# Reshaping a minibinder for a LytTR-type domain

The surface this binder covers is made mostly of β-strands and their connecting loops, where charged side chains lie alongside aromatic and small polar ones. It belongs to an HTH LytTR-type domain-containing protein from Clostridia, and the sequence shown may be a single domain of it.

Target: MNEEKYIPIICGKETAKVRVSDVVMVMKDKRKLRIVTDEKEYDFYERMEHVEPLLDSRFFCCLKGCYINLEKVISMTDQTIYFDNGFTFGLGRQNFIKTRQRYKLYLKKTAIR

Starting design, a helical minibinder of 88 residues: NKQRKKNRKAAIAFAKEVSKNKKFAKKVRKAAKKQLKKVKKSGKPLTKQEKLKALHKVGRVFHKVQRDNGYDPEAWKAFRDIFRKYAQ

Structure prediction before any mutation:
């Protein structure tokens, strides 16, 4: 098959798989997960601990119950994360500082490689 | 300076392209027209961050419409492609 990991989506009548590399953000909302991708959003019943092992080093837990794909970030300013698909996400001050530090490290590693 | 003028031109071009594209809901096209008017009225060159903020104001409306009114894959792909073209 291929080597890339997938997140299975079972959502009412929809059954699909999503490439992890296409994921922009995974966020817990009570008993549901919201997964924003390059192609659409999914909102389905699932536990974060089932998805977490599928996420790789491109992902960072920017606050409890929320992972962002650093590869999809184009800018961070004013406590806001700006993604390359037009999506935005606001963080509290402390989480923003931590996430921005991690993003700076990500940028250094990818520029070297 | 030169780059800031390019950023302003890109924000204007983005807003025009989105506002004219019938693949997008009326609310999205209206948000683009609002940004177009705002950037033109200002007359100021834009930093990259100011450009991205303008683009993302339309993006925020687009993604809200997709959540509220139902997913439209053709609109999603079109918006993503236009957004990426001008967000550079």

Every structure here, like every gain, loss or tie, is a computational estimate rather than a measurement. Each variant makes one mutation in the running best binder, initially the starting design, and is compared with it.

## 1. Lysine 53 to arginine

Does changing lysine 53 to arginine, in helix 3, leave binding better or worse?

Prediction: Neither; binding looks about equal. The mutation preserves the positive charge. Neither version settles into a reliable position on the target, so there are no contacts to compare. Lys53 stays.

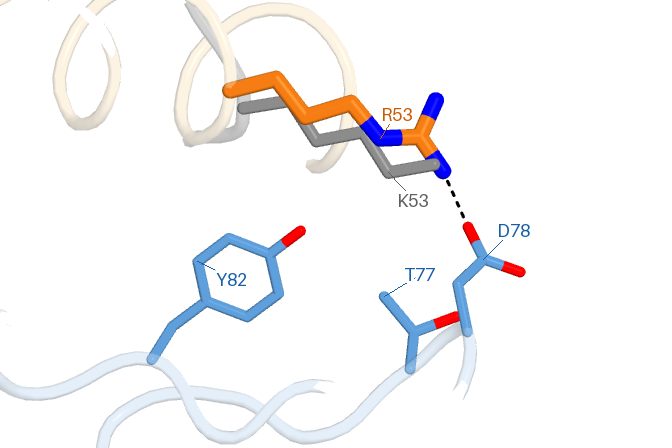
Lysine 53 to arginine near target Thr77, Asp78 and Tyr82, with the old side chain gray, the new one orange and target residues blue. These views use one predicted model apiece and draw its polar contacts as dashes; some don't hold up in repeat predictions, and the text doesn't count them.

## 2. Arginine 67 to tyrosine

Does the arginine 67 to tyrosine variant lose or gain affinity?

Prediction: It loses affinity. A flexible, positive side chain in helix 3 becomes a neutral aromatic one. The lost charge may matter, though the binder's placement is too uncertain to show how. Arg67 stays.

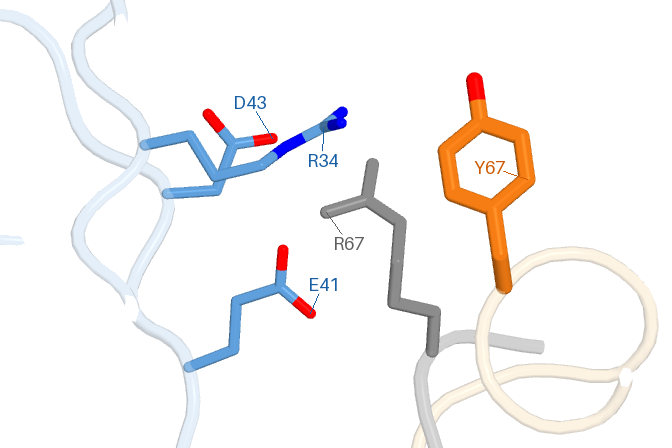
Arginine 67 to tyrosine, with target Arg34, Glu41 and Asp43.

## 3. Arginine 67 to asparagine

Is binding worse or better with arginine 67 changed to asparagine?

Prediction: Worse. Again there is no dependable placement to inspect. Since an aromatic ring and a small amide both fall short, this position plausibly benefits from arginine's charge or reach. The running best is unchanged.

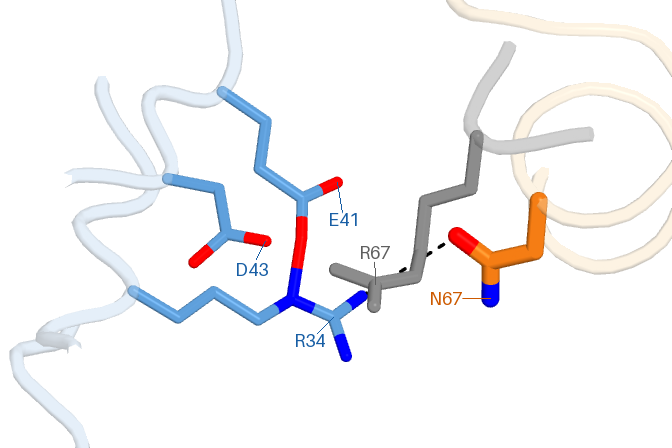
Arginine 67 to asparagine, with target Arg34, Glu41 and Asp43.

## 4. Tryptophan 76 to tyrosine

Is tryptophan 76 to tyrosine, in helix 4, likely to make the binder stickier?

Prediction: Yes, likely stickier. The binder now takes up a well-defined position. Its Tyr76 rests against the target loop of Asp38, Glu39 and Lys40, and hydrogen-bonds to target Asn85 and the backbone of Thr37.

Tyrosine's hydroxyl can both donate and accept hydrogen bonds, whereas tryptophan's ring NH only donates. That may let it bridge these two stretches of the target. This variant becomes the running best.

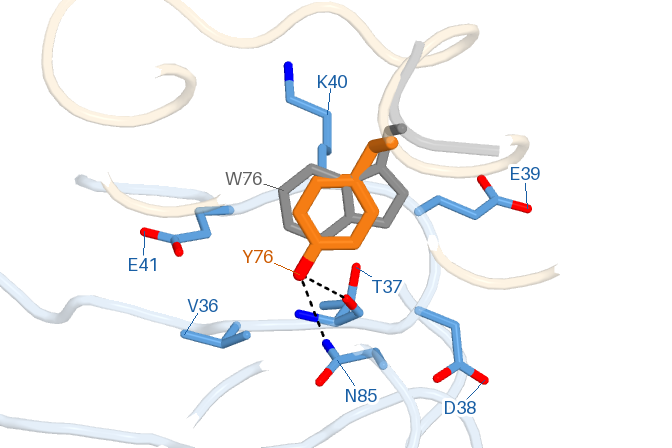
Tryptophan 76 to tyrosine, with target Val36 through Glu41 and Asn85.

## 5. Leucine 52 to isoleucine

Leucine 52 to isoleucine, in helix 3: good idea or bad idea for binding?

Prediction: Good idea; affinity rises. Binder Leu52 touches only target Ile74, while Ile52 also meets Ser75 and Tyr82. The two side chains are equal in size, but isoleucine branches nearer the backbone, a shape that seems to fit these strands better. Ile52 is carried forward.

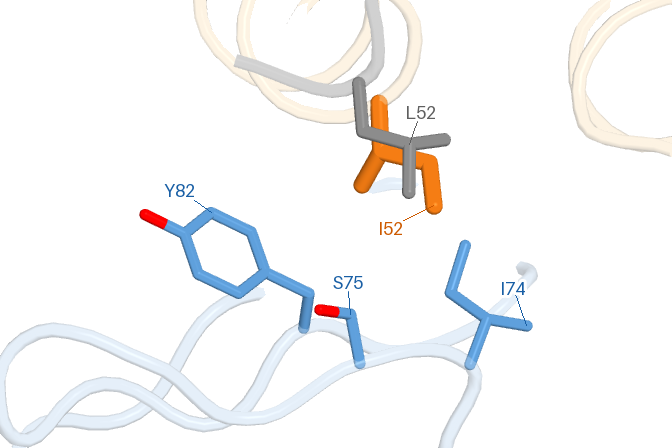
Leucine 52 to isoleucine, with target Ile74, Ser75 and Tyr82.

## 6. Arginine 4 to lysine

Does arginine 4 to lysine weaken the binder's hold on the target?

Prediction: No, the hold is about the same. Both residues are positive, and neither makes lasting contact with the target from this spot in helix 1. Arg4 stays.

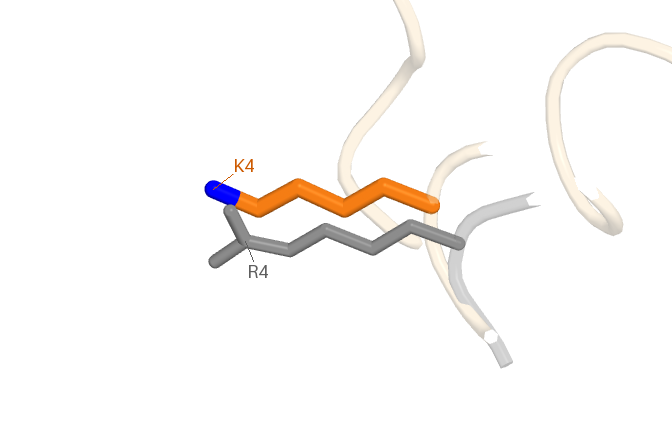
Arginine 4 to lysine, with no target residue close enough to draw.

## 7. Glutamine 66 to asparagine

Does glutamine 66 to asparagine leave binding better or worse than in the running best?

Prediction: Far better. The amide side chain in helix 3 shortens by one carbon, and neither version steadily touches the target. Elsewhere, binder Tyr76 gains packing against target Thr37 and Asn85, binder Lys77 meets target Glu39, and binder Arg67 stops leaning on target Arg34.

The helices may seat differently, but these contacts do not clearly account for so large a gain. Asn66 joins the running best.

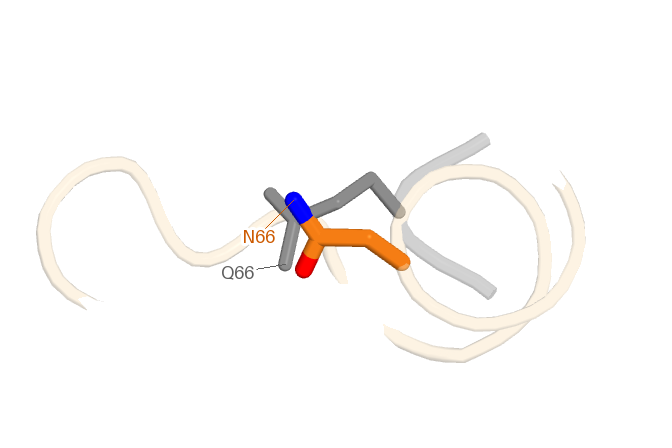
Glutamine 66 to asparagine, with no target residue near enough to show.

## 8. Proline 73 to alanine

Does the proline 73 to alanine variant lose or gain affinity?

Prediction: It loses a great deal. Binder Pro73, in helix 4, lies against target Lys40, whereas alanine only grazes Glu39 and Lys40. Binder Tyr76 also loses its packing against target Asn85. Proline's ring restricts the backbone, so it may both supply a contact and position the helix. Pro73 stays.

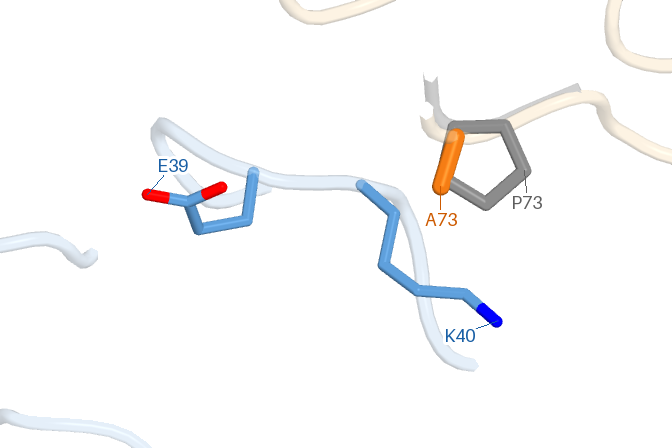
Proline 73 to alanine, with target Glu39 and Lys40.

## 9. Alanine 25 to serine

Is binding worse or better with alanine 25 changed to serine?

Prediction: Far worse. Neither residue has a stable target contact from this binder loop. Even so, binder Lys77 and Arg80 lose their salt bridges to target Glu39, and binder Tyr76 loses its packing against target Asn85, while binder Arg67 returns to target Arg34. The added hydroxyl may disturb the binder's fold, with effects that reach the interface. Ala25 stays.

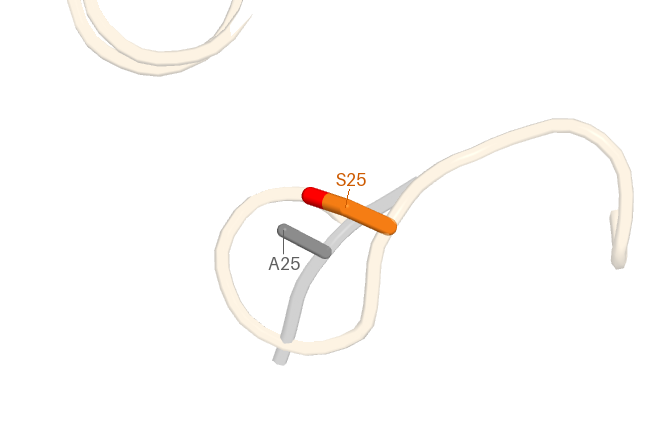
Alanine 25 to serine, with no target residue within drawing range.

## 10. Glycine 59 to histidine

Is glycine 59 to histidine likely to make the binder stickier?

Prediction: No, likely much less sticky. Binder Gly59, in helix 3, just brushes target Gly86, and with histidine the binder no longer docks reliably. Glycines allow backbones to approach closely, so there is probably no room here for a ring. Gly59 stays.

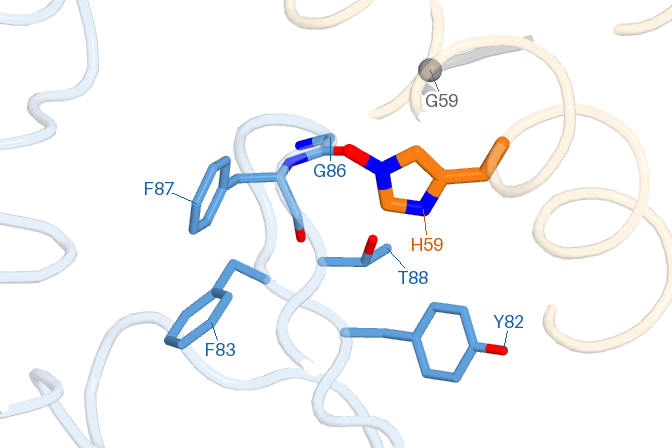
Glycine 59 to histidine, with target Tyr82, Phe83, Gly86, Phe87 and Thr88.

## 11. Arginine 80 to phenylalanine

Arginine 80 to phenylalanine, in helix 4: good idea or bad idea?

Prediction: Bad idea; binding drops sharply. Binder Arg80 lies against target Asp38, hydrogen-bonds to its backbone and forms a salt bridge with target Glu39. Phenylalanine offers this acidic loop neither a charge nor a side-chain hydrogen-bond donor, which likely explains why the variant has no clear docking position. Arg80 stays.

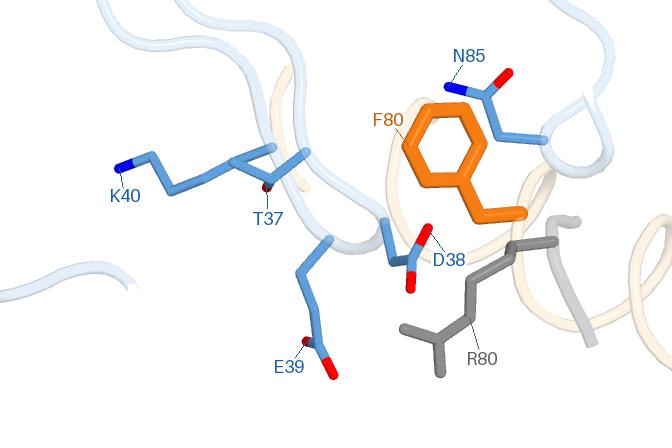
Arginine 80 to phenylalanine, with target Thr37 through Lys40 and Asn85.

## 12. Tyrosine 71 to glutamate

Does tyrosine 71 to glutamate, in a binder loop, reduce the hold on the target?

Prediction: No, the hold becomes firmer. Both residues touch target Lys40 and Glu41 and hydrogen-bond to the latter's backbone. Binder Arg67 regains packing against target Arg34, while binder Tyr76 loses packing against target Thr37 and Asn85.

The contacts do not explain the gain, especially as the new negative charge sits near target Glu41. Perhaps the loop prefers a smaller, more polar residue. Glu71 is carried forward.

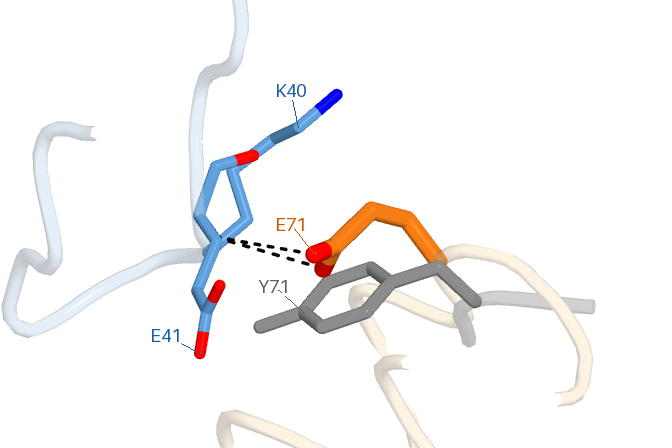
Tyrosine 71 to glutamate, with target Lys40 and Glu41.

## 13. Glutamate 74 to aspartate

Does glutamate 74 to aspartate leave binding better or worse?

Prediction: Neither; it looks about equal. This helix 4 side chain shortens but keeps its charge, and has no persistent partner on the target in either form. Glu74 stays.

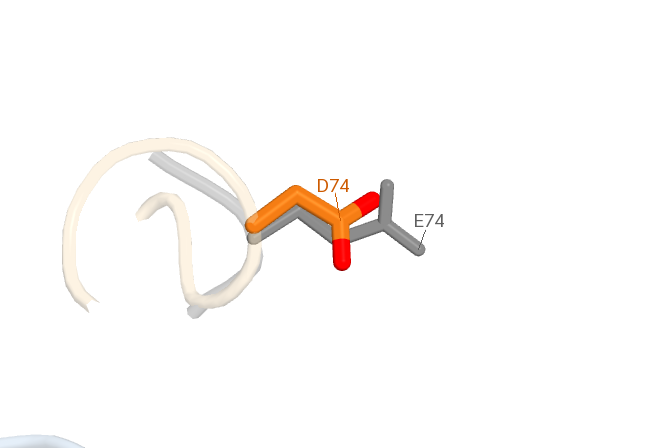
Glutamate 74 to aspartate, with no target residue close enough to show.

## 14. Alanine 13 to lysine

Does the alanine 13 to lysine variant lose or gain affinity?

Prediction: No clear gain or loss. Neither residue steadily engages the target from helix 1, so the longer, charged side chain presumably finds room in solvent. Ala13 stays.

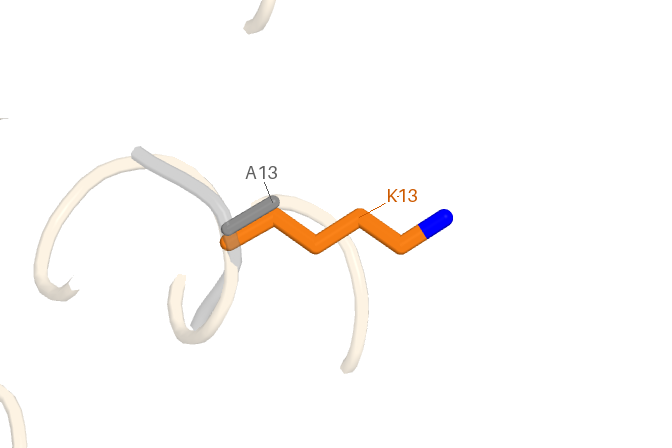
Alanine 13 to lysine, with no target residue near enough to draw.

## 15. Glutamate 71 to serine

Is binding worse or better with glutamate 71 changed to serine?

Prediction: Neither; roughly unchanged. Serine only skims target Lys40 and Glu41. It gives up the backbone hydrogen bond but also removes the like charge beside Glu41, and these effects may cancel. The tie suggests that a negative charge is not essential here. The running best keeps Glu71.

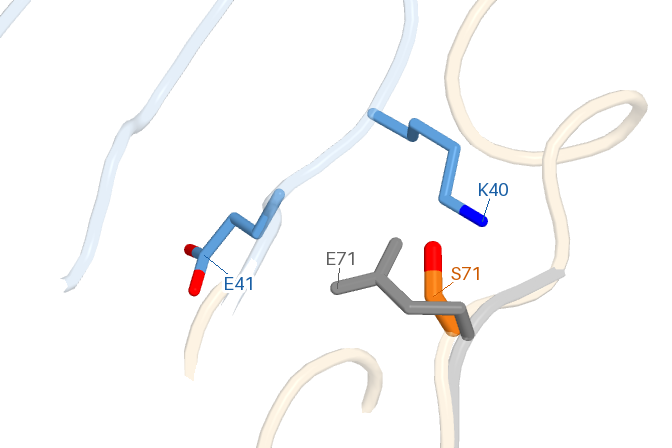
Glutamate 71 to serine, with target Lys40 and Glu41.

## 16. Phenylalanine 83 to aspartate

Is phenylalanine 83 to aspartate likely to make the binder stickier?

Prediction: No, likely far less sticky. Binder Phe83, in helix 4, covers target Asp84, Asn85 and Gly86, while the variant cannot be placed with confidence. Aspartate removes a broad packing surface and would bring a negative charge toward target Asp84; either could be responsible. Phe83 stays.

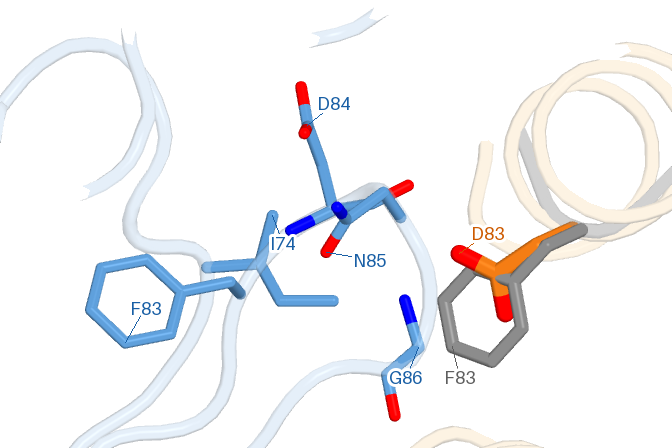
Phenylalanine 83 to aspartate, overlaid on the earlier design's pose, with target Ile74 and Phe83 through Gly86.

## The final design

The overall best combines tryptophan 76 to tyrosine, leucine 52 to isoleucine, glutamine 66 to asparagine and tyrosine 71 to glutamate. It is predicted to bind far better than the starting design, through a confidently modelled interface.

Final sequence: NKQRKKNRKAAIAFAKEVSKNKKFAKKVRKAAKKQLKKVKKSGKPLTKQEKIKALHKVGRVFHKVNRDNGEDPEAYKAFRDIFRKYAQ

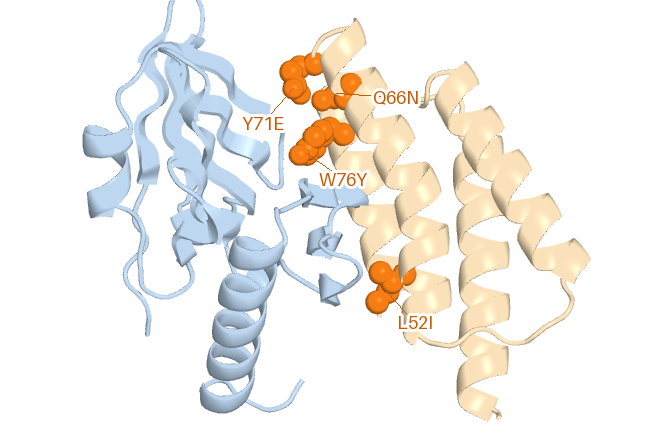
The whole final complex, with the target pale blue, the binder pale orange and the side chains that differ from the start as orange spheres.

## What this target wants from a binder

Against the target's acidic loops, the predictions favor aromatic and positive side chains on helix 4. Binder Tyr76 links target Thr37 and Asn85 through hydrogen bonds, and binder Phe83 covers target Asp84 through Gly86. Binder Arg80 pairs with target Glu39, and binder Arg84 with target Asp38 and Asp84.

Along the strands, they favor isoleucine at binder position 52, against target Ile74 and Tyr82, and arginine at 67, which forms a salt bridge with target Glu41. Binder Lys53 pairs with target Asp78. Binder Gln49, His56, Arg60 and His63 add hydrogen bonds and packing, though no variant tests them.

Around these contacts, the predictions favor Asn66, Pro73 and Ala25 in the binder, and glutamate or serine at 71. Positions 25 and 66 show that a residue can matter greatly without a steady target contact. The predictions argue against adding bulk at 59, putting an acid at 83, or trading the arginines at 67 and 80 for neutral side chains.